The target is Protein ApaG from Erwinia tasmaniensis.

Target sequence: MNDTPRVCVQVQSAYIESQSAPEEERYVFAYAVTIRNVGRIAVQLIGRYWLITNGNGRETEVQGEGVVGEQPHIEPGGEYQYTSGAVLETPIGTMQGHYQMIDADSENFRVEIPVFRLAIATHIH

Starting minibinder: RPLTPAERRARRLELAQRAVAAAYRAFLAEIDASRAGSLLSMVKVEHDGERLSVPVQLEHERR

The two are predicted to dock like this:
């Protein structure tokens, strides 16, 4: 019987016009992350890695312990949600990366974060 | 009445936008001081008639 952890990551993002200043090449985005444990074993998030790519192709790496000052445990069928933001020099970019996790048997594994866009939503149509 | 899943997602994103906006103001001051590329802030926001303390993590391009 294979008892492999299974974790899904979903991200919603939005541009924050009120805090952005395109004339200063500053574009602020919010993103809300949902991490769901769809497997049968408990897991713990212990670290994060982000690759941020802006519209000019410039890449920035971010690595840290936990998320929002926590290393949450996520029970089977459970979820964890947190709020984060990103500041880019361009109106379009992407983020991708992984979470470093451990399972209930203390085995390390990574959860890939599929690439998502950070972009100004246009409302003119 | 209880919120639909779509309504819960929309309200969560609205909360995230407000929280990040508040945290960014504090973070901007630290960028001016040339401190860090990743910032954790605890911000207080009003959402749906509640005052919430929300931890916000900001990731930014490094200079």
């Amino acid at each position: 019987m294979n008892d492999t952890p299974r974790v899904c990551v979903q991200v919603q993002s939005a541009y924050i016009e009120s805090q952005s200043a395109p004339e200063e090449e500053r574009y602020v985005f919010a993103y809300a992350v949902t991490i769901r444990n769809v497997g049968r074993i408990a897991v713990q998030l212990i670290g994060r890695y982000w690759l941020i790519t802006n519209g000019n192709g410039r890449e920035t790496e971010v690595q840290g312990e936990g998320v929002v000052g926590e290393q949450p445990h996520i029970e089977p069928g459970g979820e964890y949600q947190y709020t984060s933001g990103a500041v880019l020099e361009t109106p379009i970019g992407t983020m991708q990366g992984h979470y470093q996790m451990i399972d209930a048997d203390s085995e390390n594994f990574r959860v890939e974060i599929p690439v998502f866009r950070l972009a100004i939503a246009t409302h003119i149509h | 009445r209880p919120l639909t899943p779509a309504e819960r997602r929309a309200r969560r994103l609205e909360l995230a936008q407000r929280a990040v906006a508040a945290a960014y103001r504090a973070f901007l001051a630290e960028i001016d001081a040339s401190r860090a590329g990743s910032l954790l802030s605890m911000v207080k926001v009003e959402h749906d008639g509640e005052r919430l303390s929300v931890p916000v993590q900001l990731e930014h391009e490094r200079r």

None of these binders was made or assayed; all structures and binding effects are predictions.

## Variant 1: positions 40 and 59

With lysine in place of Leu40 and arginine in place of Glu59, the binder was expected to bind far less tightly than the starting design, the first reference. Leu40 had touched target Val68, and Glu59 had formed a salt bridge with target Arg48. The variant could not be placed reliably; repulsion between Arg48 and the new positive charges was a plausible cause.

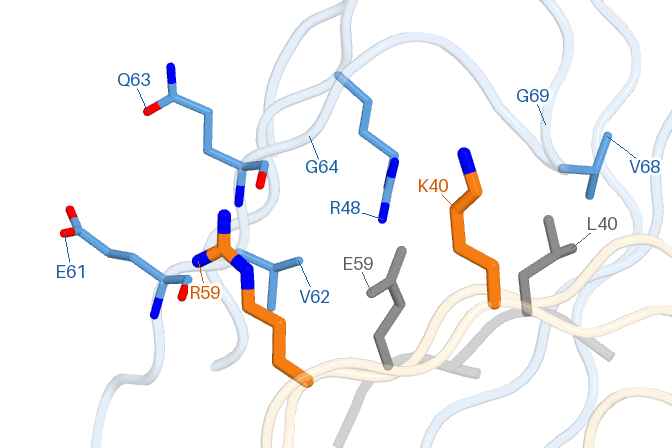
Lys40 and Arg59, overlaid on the reference pose near target Arg48 and Val68, with old side chains gray, new ones orange and target residues blue. Here and below, any dashes link polar atoms that lie close in one sampled model; the text follows the consensus of the predictions, so the two can differ.

## Variant 2: position 55

By the model's reckoning, serine in place of Pro55 made a far weaker binder. This second-strand proline had rested against target Val68. No dependable complex emerged, perhaps because serine lacks the ring's rigidity and nonpolar surface.

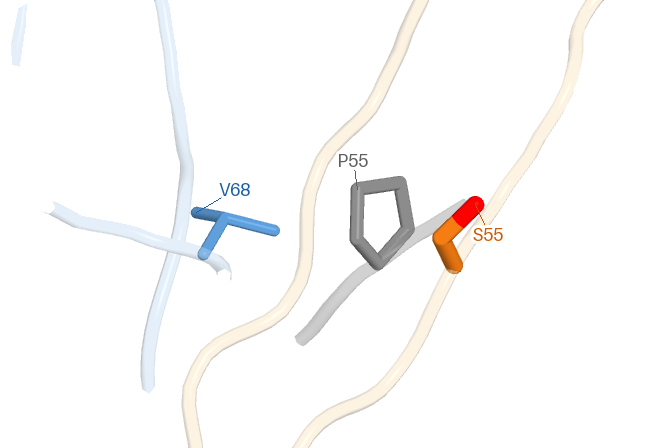
Serine in place of Pro55, beside target Val68.

## Variant 3: positions 20 and 59

Serine in place of both Val20 and Glu59 brought a large predicted loss of binding. Val20, on the helix, had covered target Ile16, Ala30 and Gly85. The variant's placement was uncertain, and losing either that nonpolar cover or the Glu59 salt bridge could have been responsible.

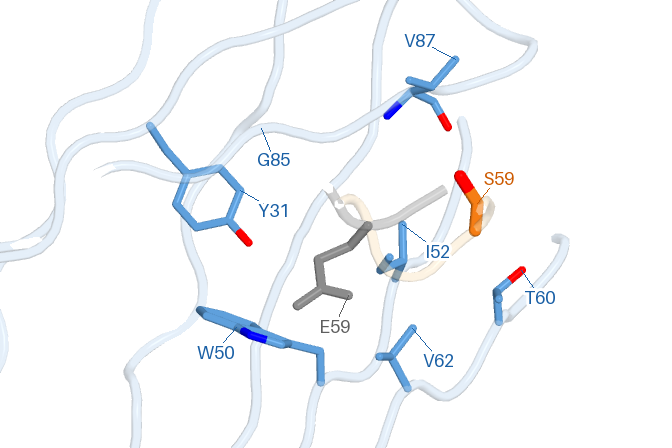
Serine in place of Glu59, overlaid on the reference pose near target Trp50 and Val62.

## Variant 4: positions 57 and 61

The variant with glutamate in place of Gln57 and glutamine in place of Glu61 was expected to bind much less tightly. Both original residues had hydrogen-bonded from the second strand, Gln57 to the backbone of target Val68 and Glu61 to target Asn54. Without a trustworthy structure, the cause stayed unclear.

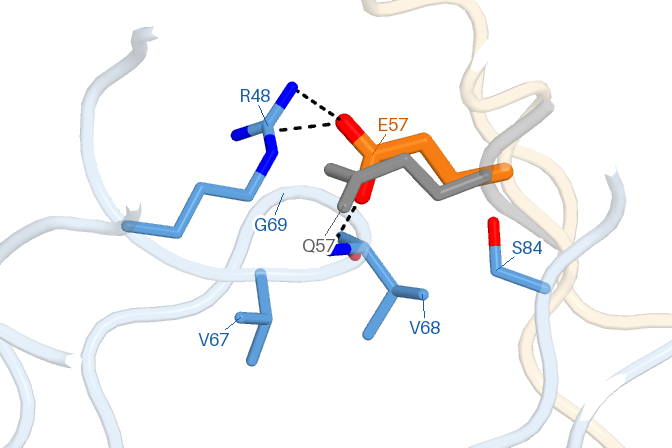
Glutamate in place of Gln57, near target Arg48 and Val68.

## Variant 5: positions 40 and 60

The model rated valine in place of Leu40, with tryptophan in place of His60, a stronger binder, and it became the reference. The positions kept their respective target partners, Val68 and Val87. Elsewhere, Asp32 gained a salt bridge to target Arg26, and Gln57 a backbone hydrogen bond to target Thr83. The strand may have seated better, though neither swap could be credited alone.

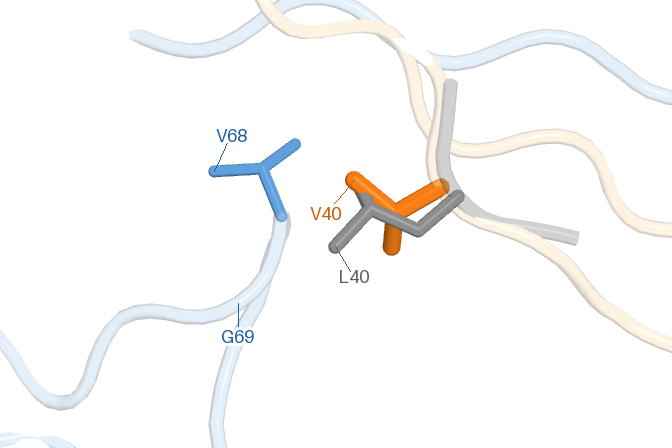
Valine in place of Leu40, beside target Val68 and Gly69.

## Variant 6: position 16

Tyrosine in place of Ala16 caused a large computed loss of binding. Alanine had sat against target Thr83, and the variant found no reliable fit. The ring was probably too bulky for the space beneath the helix.

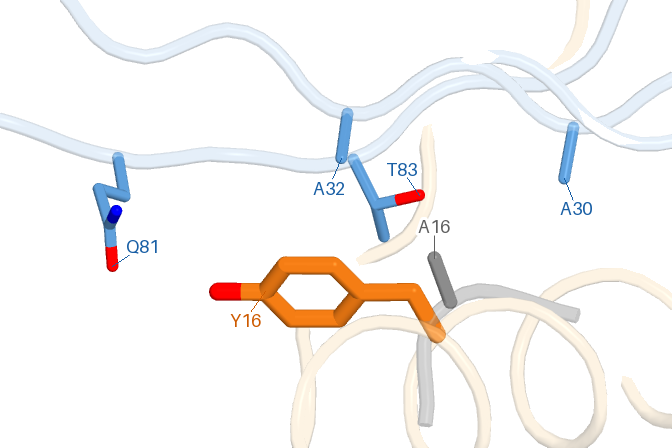
Tyrosine in place of Ala16, near target Ala30, Ala32 and Thr83.

## Variant 7: positions 38 and 40

Glutamate in place of Ser38 and isoleucine in place of Val40, both on the first strand, were expected to loosen binding. A hydrogen bond to target Arg48 became a salt bridge, and isoleucine still met target Val68. Gln57, however, lost its hydrogen bond to that arginine, suggesting competition for one partner.

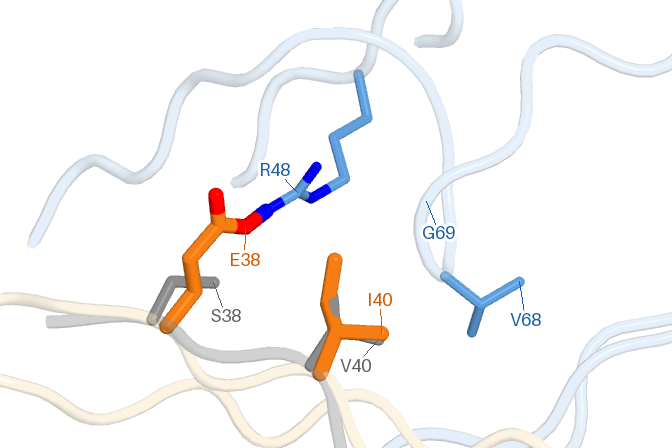
The swaps to Glu38 and Ile40, near target Arg48 and Val68.

## Variant 8: positions 28 and 61

In the model, arginine in place of Leu28 and tryptophan in place of Glu61 made a stronger binder, and both were carried forward. Glu61 had lain near the like-charged target Glu89. Tryptophan gave up its predecessor's hydrogen bonds but reached target Ile52 and Val62, besides Thr60 and Leu88. Trading repulsion for nonpolar packing seemed the likelier benefit, since Arg28 approached the positive target Arg26, but the swaps were not separated.

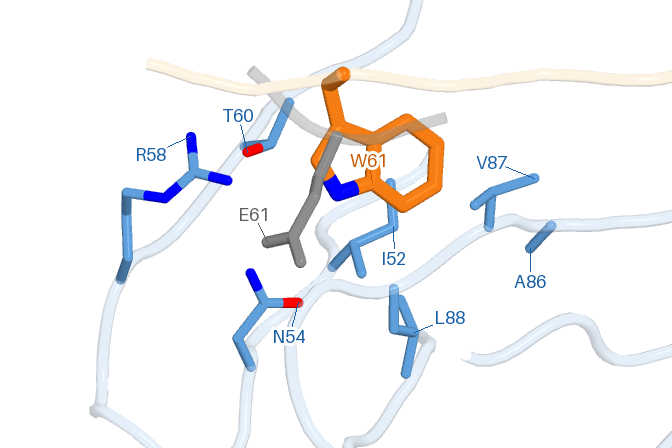
Tryptophan in place of Glu61, near target Ile52, Thr60 and Leu88.

## Variant 9: position 27

Lysine in place of Phe27 improved predicted binding and joined the reference. Neither residue made lasting contact with the target from this helix position. Val56 newly touched target Thr83, but the contacts offered no direct explanation.

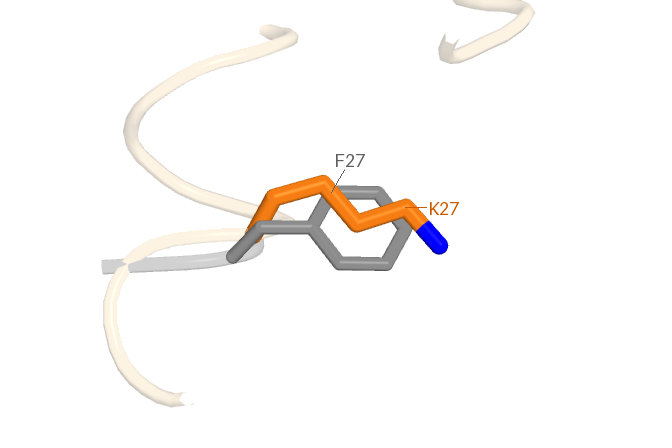
Lysine in place of Phe27, with no target residue close enough to draw.

## Variant 10: positions 16 and 24

With leucine in place of Ala16 and glutamine in place of Tyr24, the binder was expected to hold far less tightly. Leucine pressed against target Ala30, Tyr31, Ala32 and Thr83, while glutamine lost tyrosine's contacts with target Arg26 and Val87. Binder Arg9 and Arg12 also lost contacts, so crowding may have shifted the helix, compounding the loss of the ring.

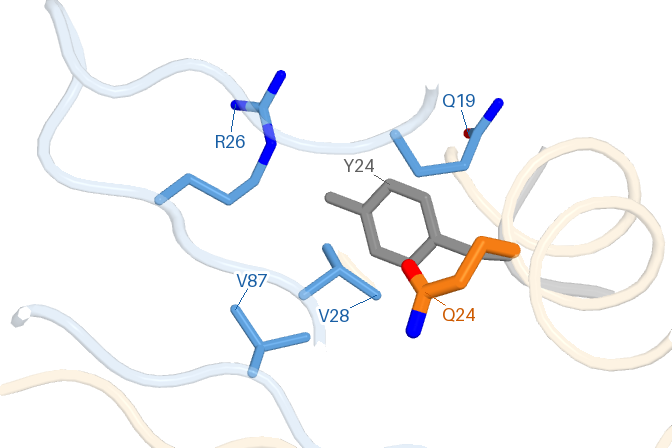
Glutamine in place of Tyr24, near target Gln19, Arg26, Val28 and Val87.

## Variant 11: position 57

By the model's estimate, glutamate in place of Gln57 gave about as good a binder as the reference, which was retained. Glutamate kept the backbone hydrogen bonds and added a salt bridge to target Arg48, without net benefit. This cast suspicion on Gln61 in variant 4, although the surrounding binder had since changed.

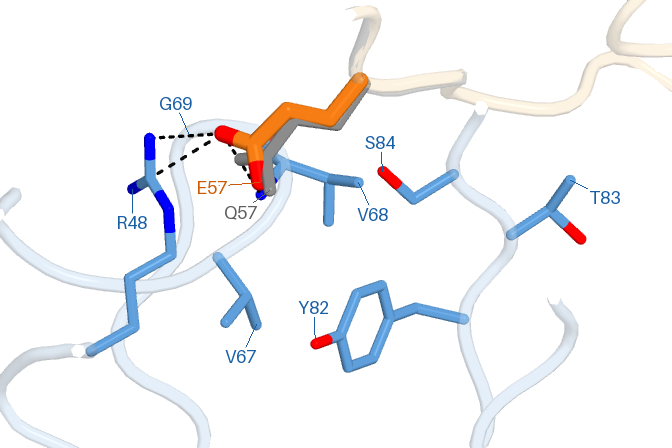
Glutamate in place of Gln57, among target Arg48, Val68 and Ser84.

## Variant 12: positions 20 and 59

Alanine in place of Val20 and leucine in place of Glu59 led to a large modelled loss of binding. No credible arrangement emerged. As in variant 3, a smaller side chain facing target Ala30 and Gly85 came with removal of the charge facing target Arg48, and either might have mattered.

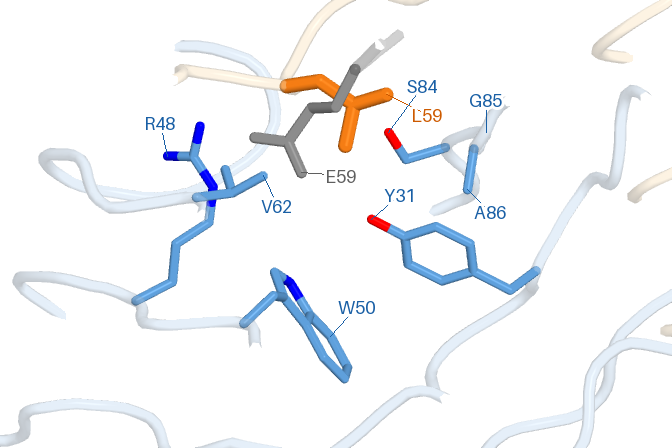
Leucine in place of Glu59, near target Arg48, Trp50 and Val62.

## Variant 13: positions 20 and 28

Phenylalanine in place of Val20 and leucine in place of Arg28 were expected to weaken binding greatly. Leucine made no steady contact. The ring reached target Ile16, Val28 and Ser84, but Tyr24 lost its packing against target Arg26, as did Leu58 against target Gly85. The added bulk may have pushed these neighbours away.

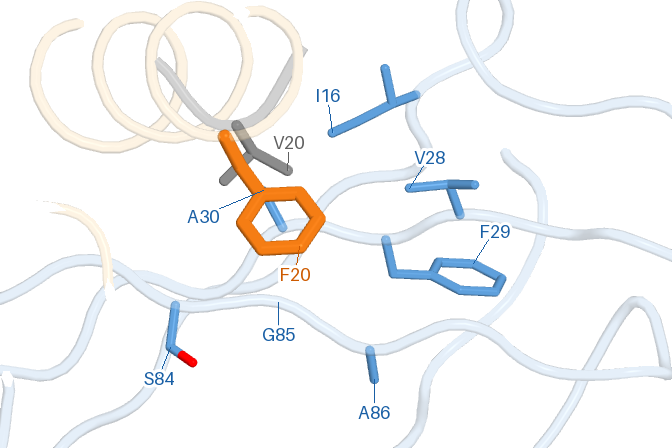
Phenylalanine in place of Val20, among target Ile16, Ala30 and Gly85.

## Variant 14: positions 12 and 61

The model judged asparagine in place of Arg12, with phenylalanine in place of Trp61, about equal to the reference, which stood. Asparagine lost the hydrogen bond to target Thr34, while phenylalanine covered most of tryptophan's patch. Unless the effects cancelled, that bond was dispensable and either ring served.

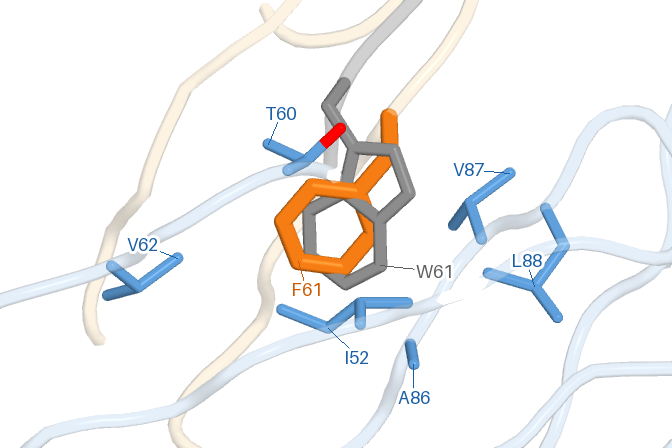
Phenylalanine in place of Trp61, near target Ile52, Val62 and Leu88.

## Variant 15: position 63

Methionine in place of the terminal Arg63 left predicted binding essentially unchanged and was not kept. It removed both a salt bridge to target Glu89 and a like-charge approach to target Arg58, changes that may have balanced.

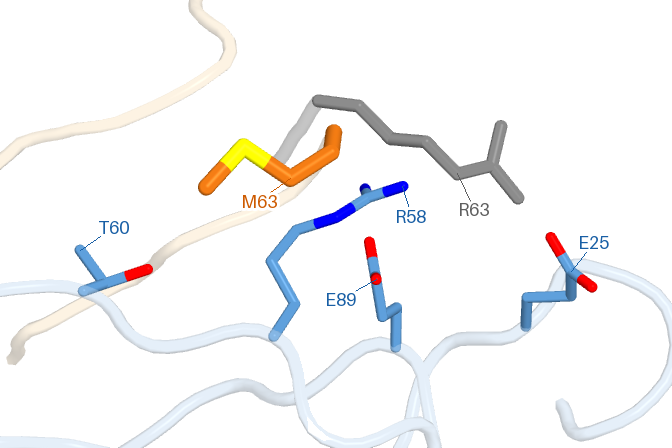
Methionine in place of Arg63, near target Arg58 and Glu89.

## Variant 16: positions 57 and 59

The variant with valine in place of Gln57 and isoleucine in place of Glu59 was expected to bind less tightly. Backbone pairing survived, and isoleucine met target Ile52 and Val62. Both positions, and Ser38 too, lost contact with target Arg48, a loss the new packing apparently could not offset.

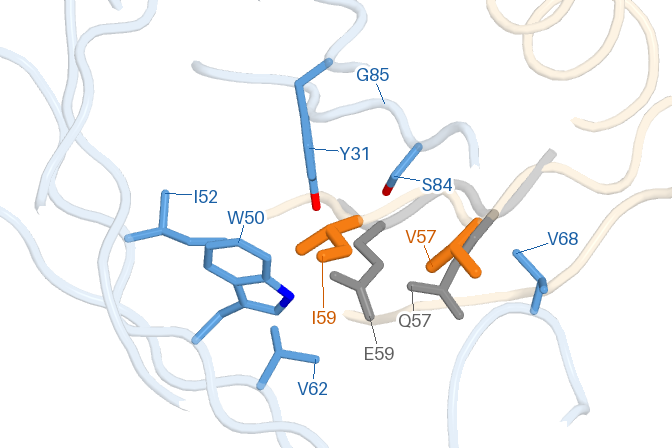
The swaps to Val57 and Ile59, near target Ile52, Val62 and Val68.

## Variant 17: positions 13 and 28

As modelled, glycine in place of Leu13 and valine in place of Arg28 made a weaker binder. Leucine had spanned target Gln12, Ser13 and Ala14, whereas glycine only grazed the first, and valine had no steady partner. Lost packing and glycine's poor helix propensity were plausible causes.

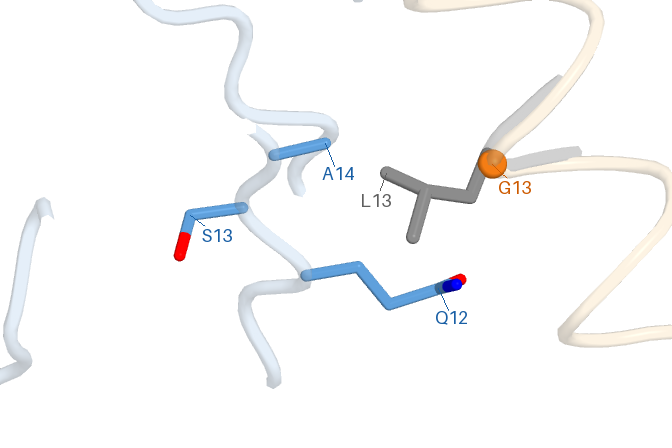
Glycine in place of Leu13, beside target Gln12, Ser13 and Ala14.

## What the target wants

The best design was variant 9, predicted to bind far better than the start. It carried Lys27, Arg28, Val40, Trp60 and Trp61.

Final sequence: RPLTPAERRARRLELAQRAVAAAYRAKRAEIDASRAGSLVSMVKVEHDGERLSVPVQLEWWRR

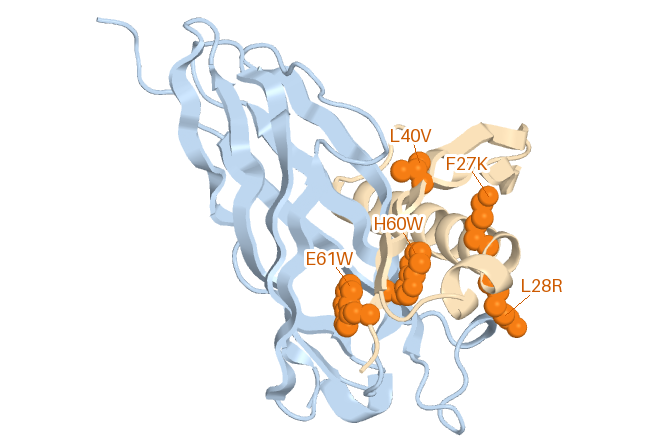
The final complex, with the target pale blue, the binder pale orange and side chains differing from the start as orange spheres.

The predictions favored a binder strand paired through the backbone of positions 57 and 59 with target Thr83, Gly85 and Val87. The better designs kept Glu59 facing target Arg48, glutamine or glutamate at 57, and Pro55 and Val40 beside target Val68. They also set Trp60 against target Val87, and an aromatic ring at 61 over target Ile52, Val62 and Leu88.

On the helix, the predictions favored leucine at 13, a small residue at 16, a medium nonpolar one at 20, tyrosine at 24 and, away from the interface, lysine over phenylalanine at 27. Binder positions 12 and 63 appeared tolerant.

They disfavored bulk at 16, serine at 55, shrinking or enlarging Val20, and removing the charge of Glu59, although the last two lessons rested entirely on paired swaps. New contacts tended to bring no predicted gain when they disturbed the helix or the network around target Arg48.